# Substitutions in a minibinder against an Erysipelothrix CBS domain protein

The starting design is a 65-residue minibinder with three helices, modelled with the first two lying against a CBS domain protein from Erysipelothrix.

Target sequence: MTTLNNINSKHLNEAPYTSIAFLLKPKGLIGYITNTASVRQALEKMRFHGYTAMPVITEDGQFYGTINEGDFLWYLIHEQITDMKDVEEVYLKDIMRHSWNPPVTIDVDLTYVLERILDQNFVPVVDDRNKFMGIITRKSVLMYYQDMNR

Starting binder sequence: MAERKRKAVEKAIQLVRLSYGNEGSPEMPVIKQGFRYLLQLNFSKDPAEKEEIMRKFVELVEAVN

In silico complex, binder last:
Amino acid sequence: MTTLNNINSKHLNEAPYTSIAFLLKPKGLIGYITNTASVRQALEKMRFHGYTAMPVITEDGQFYGTINEGDFLWYLIHEQITDMKDVEEVYLKDIMRHSWNPPVTIDVDLTYVLERILDQNFVPVVDDRNKFMGIITRKSVLMYYQDMNR
Amino acid sequence: MAERKRKAVEKAIQLVRLSYGNEGSPEMPVIKQGFRYLLQLNFSKDPAEKEEIMRKFVELVEAVN
């Protein structure tokens, strides 16, 4: 697991260990799904939570990727699928793109998170073994700056 | 002043909620520009520059009807 080493920008400034842990919405408080789930199961869970994108993990808790509504549409069009029962046997591990929303480690600098949150609604967070810890959202970042303005 | 800044951040949070994660939403251009200001704020080492950047953030958010 080498994805953690791809994020190498750090700033050791004021409050040099302003850990992004304060920004983390932990795994237990969000909707996510395993890569062994079917496309239908994933769509139903995203609809239930009102998500346009959702984290996907492996059975052993490693971060696998992020799925969005567009990934499903693209797959259905490419496969010419018009009946949702035809995706009961199609699994997320078979259709996902992997690189568009890479995770960060809990120790990365806030600057890198801000760069990521410009283009992504959330950023997945992993530990040093690629185990999924949760996400950082645009809202959580704004709440952090709200506290600083007091 | 501090109250004005607090209210602007609250309004920014509401814009994020209204967007519902939709990158094509009407609110998204303002949301993204707001985060560009926060990025600039995080890079700055000069208190006067930080104050100017935060003022721009507040004015951006306040301009939304």
């Amino acid at each position: 697991m080498t994805t953690l080493n791809n994020i190498n920008s750090k700033h050791l400034n004021e409050a040099p260990y302003t850990s992004i842990a304060f920004l983390l919405k932990p795994k237990g408080l969000i909707g996510y799904i395993t890569n062994t789930a079917s496309v239908r199961q994933a769509l139903e869970k995203m609809r239930f939570h009102g998500y346009t994108a959702m984290p996907v993990i492996t059975e052993d808790g490693q971060f696998y990727g992020t799925i969005n509504e567009g990934d499903f549409l693209w797959y259905l069009i490419h496969e010419q699928i018009t009946d949702m029962k035809d995706v009961e046997e199609v699994y997320l591990k078979d259709i996902m793109r992997h690189s568009w929303n890479p995770p960060v480690t809990i120790d990365v600098d806030l600057t890198y998170v801000l760069e990521r949150i410009l283009d992504q609604n959330f950023v997945p967070v992993v530990d040093d073994r690629n185990k999924f810890m949760g996400i950082i959202t645009r809202k959580s970042v704004l709440m952090y700056y709200q506290d600083m303005n007091r | 002043m501090a109250e004005r800044k607090r209210k602007a951040v609250e309004k920014a949070i509401q814009l994020v909620r209204l967007s519902y994660g939709n990158e094509g939403s009407p609110e998204m251009p303002v949301i993204k520009q707001g985060f560009r200001y926060l990025l600039q704020l995080n890079f700055s080492k000069d208190p006067a520059e930080k104050e100017e950047i935060m003022r721009k953030f507040v004015e951006l958010v306040e301009a939304v009807n």

On binder helix 1, V9, A12 and I13 gather around target L142, while K5 meets target N149 and V16 meets target R138. Binder E23, in the following loop, forms a salt bridge with that arginine. On binder helix 2, F35 sits among target I117, R138, V141 and L142, and L38 and L41 rest against target Y145. Binder L39 touches target L114 and E115, while binder N42 and F43 meet target T111, the former through a hydrogen bond.

All structures and outcomes here are computed predictions, and none has been confirmed by experiment.

## 1. K to F at position 5

Replacing K with F at position 5 greatly improves predicted binding. Both side chains reach from helix 1 to target N149, and the only new contact puts binder K32 near the similarly charged target R138. An aromatic ring may cover this surface better than a flexible lysine, but the contacts do not explain so large a gain. This variant becomes the parent sequence.

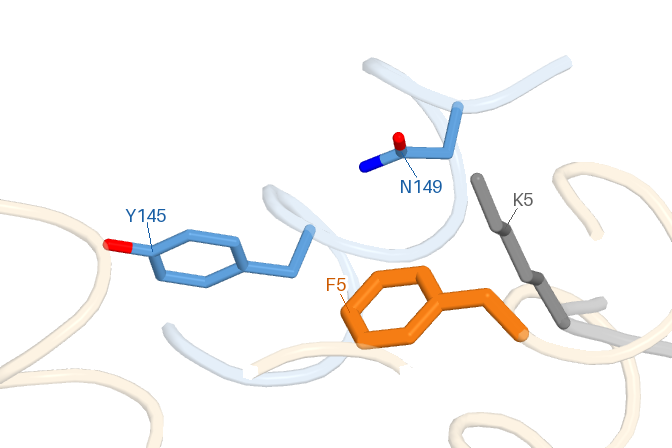
K to F at position 5 beside target Y145 and N149, with the old side chain gray, the new one orange and target residues blue. Only one of the repeated predictions is pictured each time, with dashes for its possible hydrogen bonds; the text counts only contacts that most of the models share.

## 2. V to H at position 9

V to H at position 9 is predicted to be very harmful. Valine lies against target L142 and Q146, whereas the histidine variant cannot be placed reliably. A polar ring may be a poor partner for the leucine, though no dependable structure shows this. V9 stays.

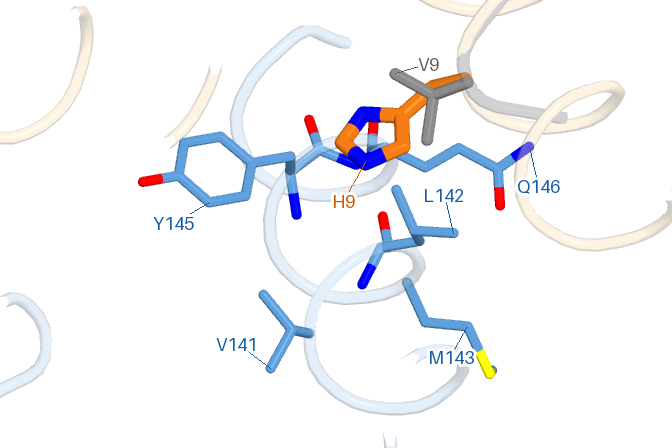
V to H at position 9, overlaid on the parent's pose, with target V141, L142, M143, Y145 and Q146.

## 3. A to I at position 12

With A to I at position 12, the design is predicted to bind far more weakly. Either residue touches only target L142. Helix 1 probably approaches the target too closely here to accommodate a larger, branched side chain, and the parent sequence keeps alanine.

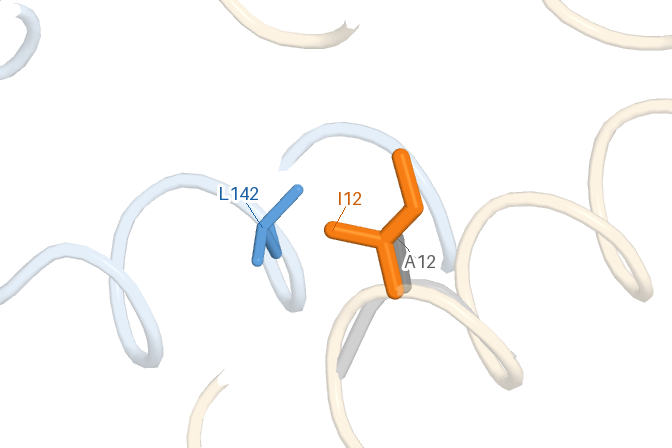
A to I at position 12 beside target L142, with the parent overlaid on the new pose.

## 4. E to D at position 59

E to D at position 59 leaves predicted binding unchanged. Neither acid, on helix 3, makes a lasting contact with the target. Binder R36 loses its contact with target L118 at no apparent cost. The substitution is not carried forward.

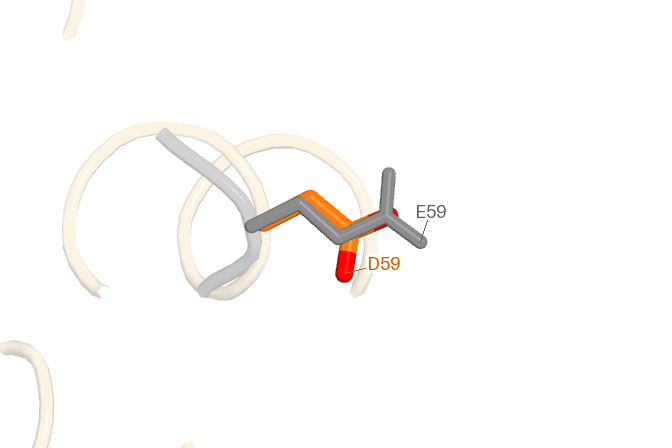
E to D at position 59, with no target residue near enough to draw.

## 5. F to Y at position 35

Predicted binding is sharply reduced by F to Y at position 35. Tyrosine keeps the contacts with target I117, R138, V141 and L142, adds target L118, and hydrogen bonds to the backbone of R138. The cost of burying a hydroxyl in this mostly nonpolar pocket plausibly outweighs the new bond. F35 is retained.

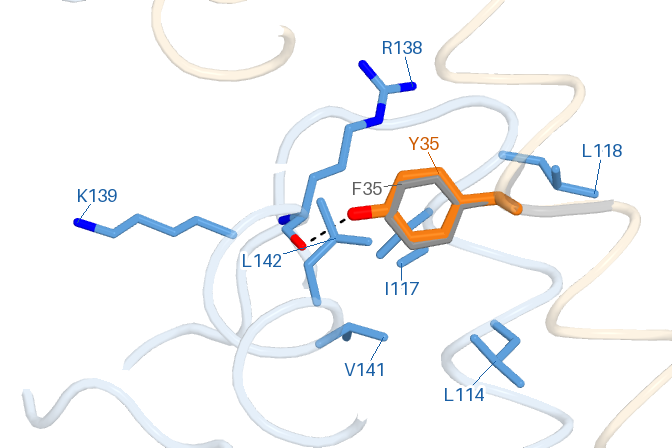
F to Y at position 35 among target L114, I117, L118, R138, V141 and L142, with the parent overlaid on the new pose.

## 6. F to K at position 43

F to K at position 43 is predicted to be helpful. Lysine preserves the contact between this end of helix 2 and target T111, and adds a salt bridge to target E115. The gain could come from the charge pair or from removing a bulky ring beside polar residues. K43 joins F5 in the parent sequence.

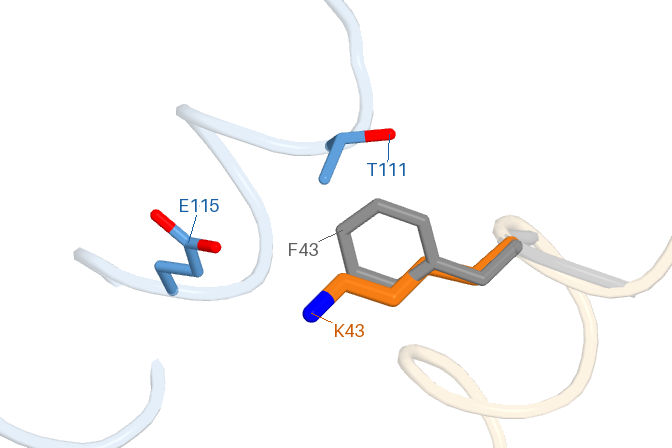
F to K at position 43 near target T111 and E115, with the earlier binder overlaid on the new pose.

## 7. V to A at position 58

Changing V to A at position 58 is predicted to be harmless. This helix 3 site has no consistent target contact before or after, which fits the lack of effect. The parent sequence keeps valine.

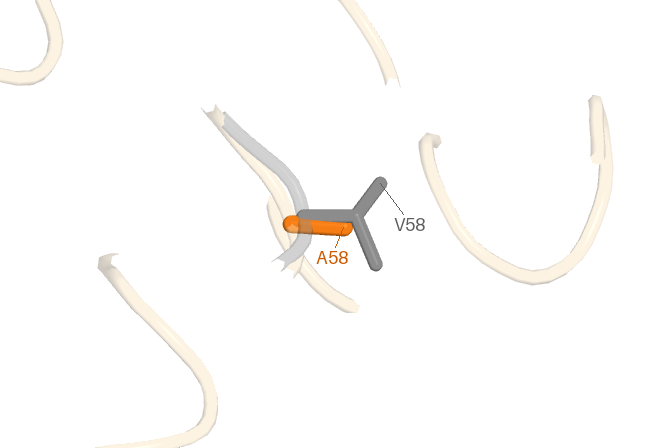
V to A at position 58, with no target residue within drawing range.

## 8. V to W at position 9

The variant with V to W at position 9 is predicted to bind more weakly. Tryptophan still meets target L142 and Q146 and extends to target Y145, while binder V16 gains a contact with target K139. Together with the histidine result, this suggests that rings fit poorly here, even when they touch more of the target. Valine remains.

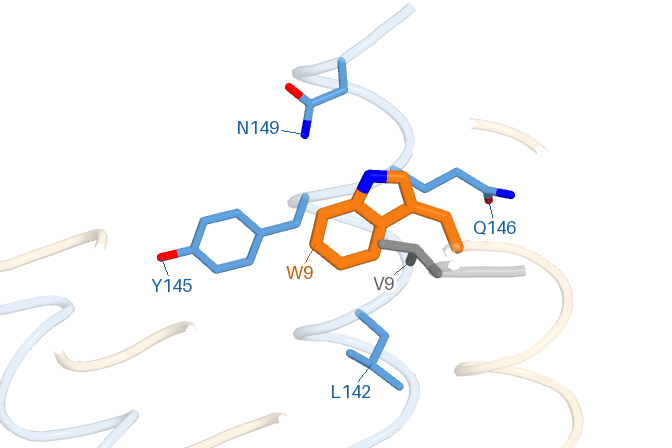
V to W at position 9 with target L142, Y145, Q146 and N149.

## 9. V to I at position 9

Predicted binding is unchanged by V to I at position 9. Isoleucine reaches target L142, Y145 and Q146, just as tryptophan does, but without the penalty. A compact aliphatic shape therefore seems to matter more than reach. The parent sequence stays as it is.

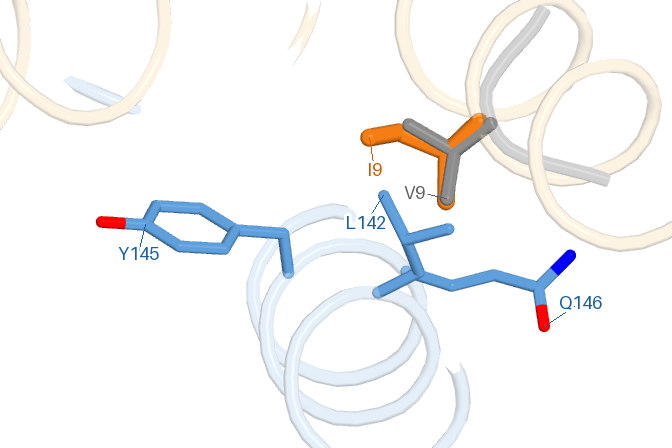
V to I at position 9 against target L142, Y145 and Q146.

## 10. N to S at position 42

N to S at position 42 is predicted to be harmless. In the parent sequence, asparagine touches target L110 and L114 and hydrogen bonds to target T111. Serine keeps only the hydrogen bond, so the leucine contacts appear dispensable. It is not adopted.

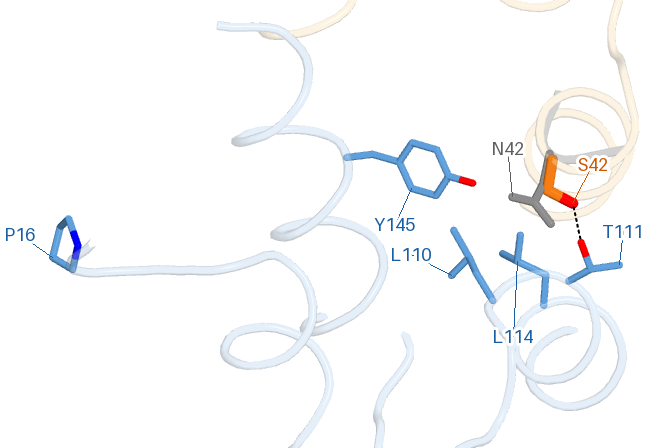
N to S at position 42 with target P16, L110, T111, L114 and Y145.

## 11. L to F at position 41

With L to F at position 41, predicted binding stays about the same. The ring maintains this helix 2 contact with target Y145 and also reaches target M148. There seems to be room for a larger hydrophobic residue but little reward for it, and L41 stays.

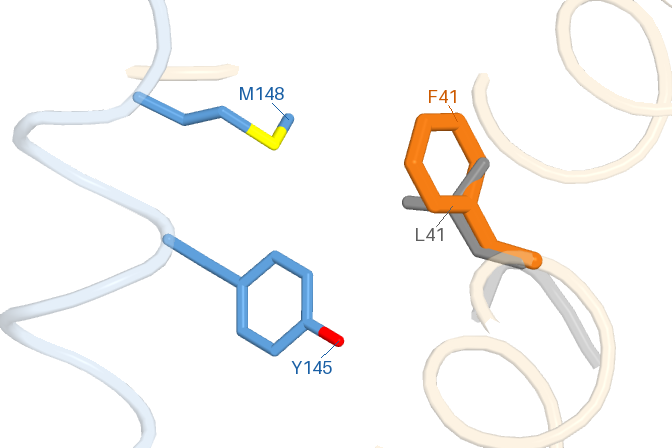
L to F at position 41 beside target Y145 and M148.

## 12. K to I at position 43

K to I at position 43 leaves predicted binding essentially unchanged. Isoleucine touches target T111 but loses the salt bridge to target E115, and binder R17 comes near the similarly charged target K139. Since isoleucine does as well as lysine, the earlier gain may owe more to removing phenylalanine than to pairing charges. K43 is kept.

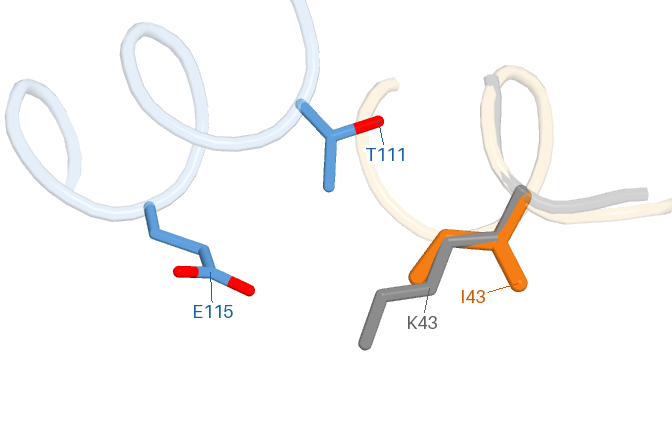
K to I at position 43 near target T111 and E115.

## 13. F to Y at position 35

F to Y at position 35, now in the parent sequence carrying K43, is predicted to be harmful. Tyrosine again hydrogen bonds to the backbone of target R138, but lacks the contact that phenylalanine now makes with target L114. Binder R17 also approaches target K139, another positive charge. A penalty in both backgrounds supports the idea that the hydroxyl suits this pocket poorly, and F35 remains.

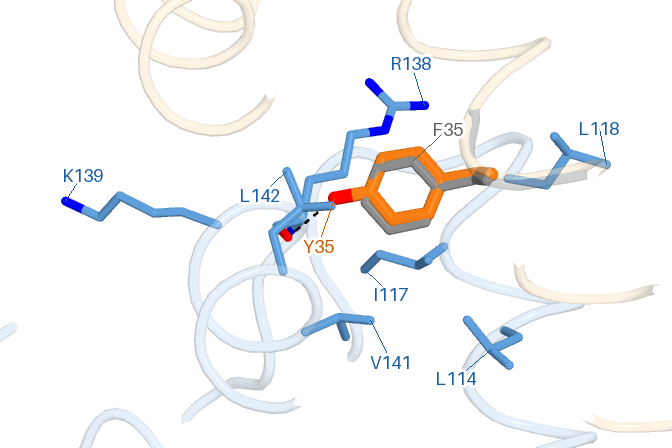
F to Y at position 35 among target L114, I117, L118, R138, V141 and L142.

## 14. F to L at position 35

The variant with F to L at position 35 is predicted to bind about as tightly as the parent sequence. Leucine holds on to target I117, R138 and L142 while giving up L114 and V141, and binder G21 gains a backbone hydrogen bond to target N121. A sizeable nonpolar side chain apparently suffices without being aromatic. The substitution is not carried forward.

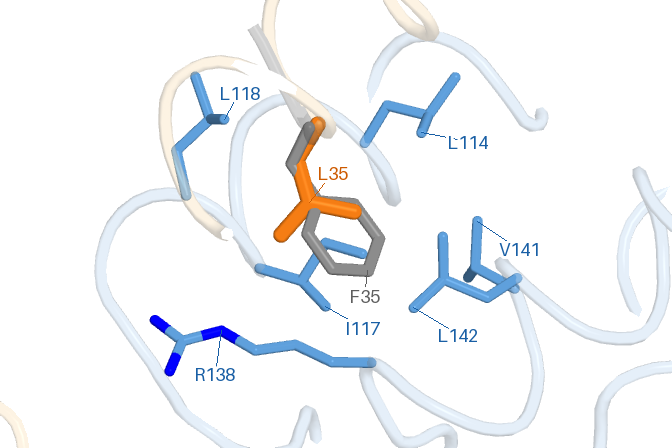
F to L at position 35 with target L114, I117, L118, R138, V141 and L142.

## 15. E to S at position 23

E to S at position 23 is predicted to be harmless. The loop loses its salt bridge with target R138, and serine finds no stable partner. Meanwhile, binder K32 no longer sits near that arginine, and the backbone of binder G21 hydrogen bonds to target N121. Either the salt bridge contributes little or these shifts offset its loss. E23 stays.

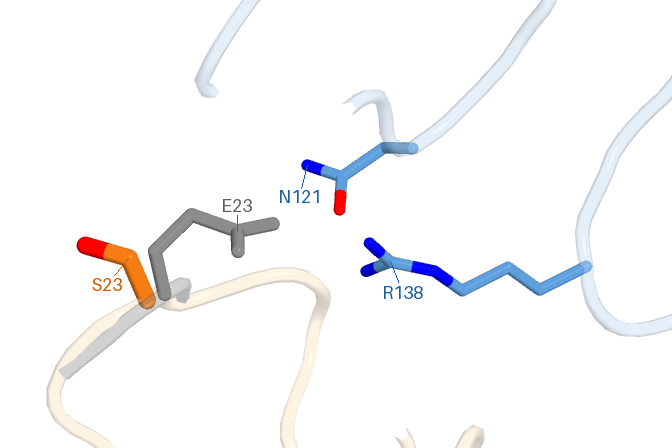
E to S at position 23 near target N121 and R138.

## 16. P to Q at position 47

Predicted binding holds steady after P to Q at position 47. Neither residue engages the target consistently, as at the other helix 3 sites tested. Proline is retained.

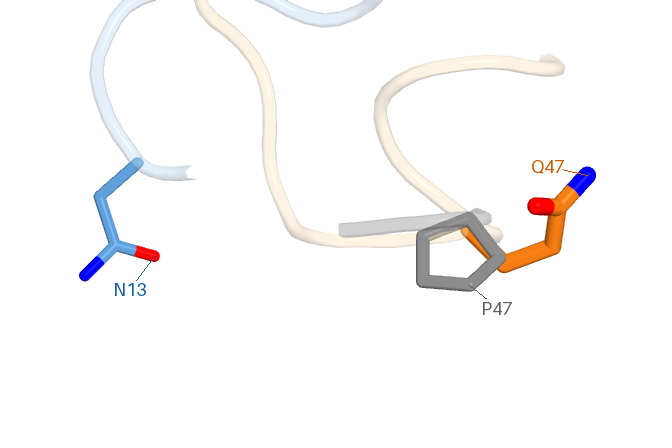
P to Q at position 47 with target N13.

## 17. N to P at position 42

N to P at position 42 greatly reduces predicted binding. Proline touches target T111 and L114, but the hydrogen bond shared by asparagine and serine is gone, and binder K43 loses contact with target T111. Proline also lacks a backbone amide hydrogen and may distort helix 2, so the missing side-chain bond need not be the whole cause. The parent sequence keeps N42.

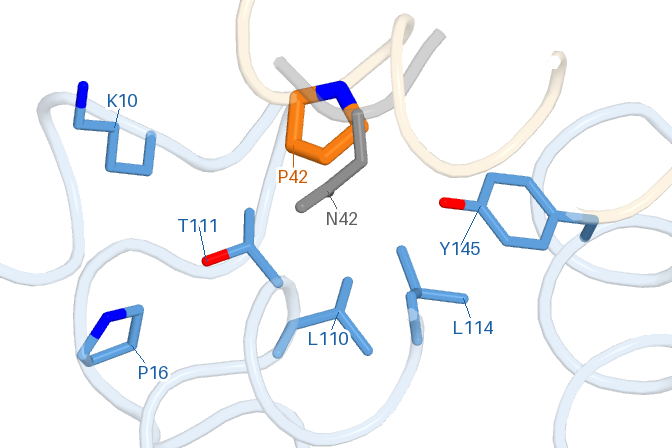
N to P at position 42 with target K10, P16, L110, T111, L114 and Y145.

## 18. F to A at position 35

F to A at position 35 is predicted to be strongly harmful. Phenylalanine spans target L114, I117, R138, V141 and L142, whereas alanine only grazes target L118. A methyl group probably leaves empty a pocket that leucine can still fill adequately. F35 stays.

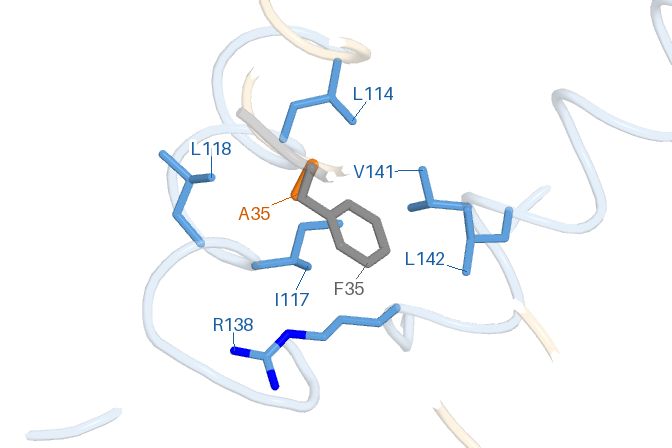
F to A at position 35 among target L114, I117, L118, R138, V141 and L142.

## The final design and what the target favors

The best design carries K to F at position 5 and F to K at position 43. Its interface is modelled with confidence, and it is predicted to bind far more tightly than the starting design.

Final binder sequence: MAERFRKAVEKAIQLVRLSYGNEGSPEMPVIKQGFRYLLQLNKSKDPAEKEEIMRKFVELVEAVN

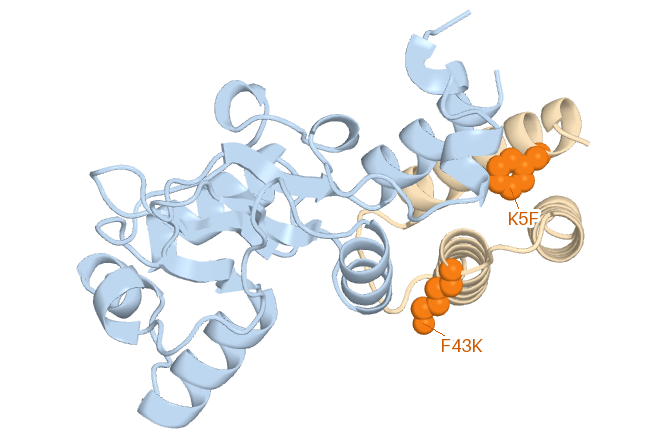
The whole final complex, with the target pale blue, the binder pale orange and the side chains that differ from the start as orange spheres.

The predictions favor a closely fitted hydrophobic face on binder helices 1 and 2, covering the target surface around L114, I117, L142 and Y145. Binder position 35 needs a substantial nonpolar side chain, F or L. Next to target L142, position 9 suits V or I, and position 12 does much better with alanine than with isoleucine. Position 41 accepts L or F, and position 42 accepts N or S, both of which hydrogen bond to target T111.

At the edges of the interface, the predictions prefer F to K at binder position 5, and K or I to F at position 43. Either salt bridge can be lost on its own at little predicted cost, and the tested helix 3 substitutions make no difference. The choices to avoid are H or W at position 9, branched bulk at 12, Y or A at 35, and proline at 42. On this target, a side chain's size and polarity appear to count for more than any extra contacts it makes.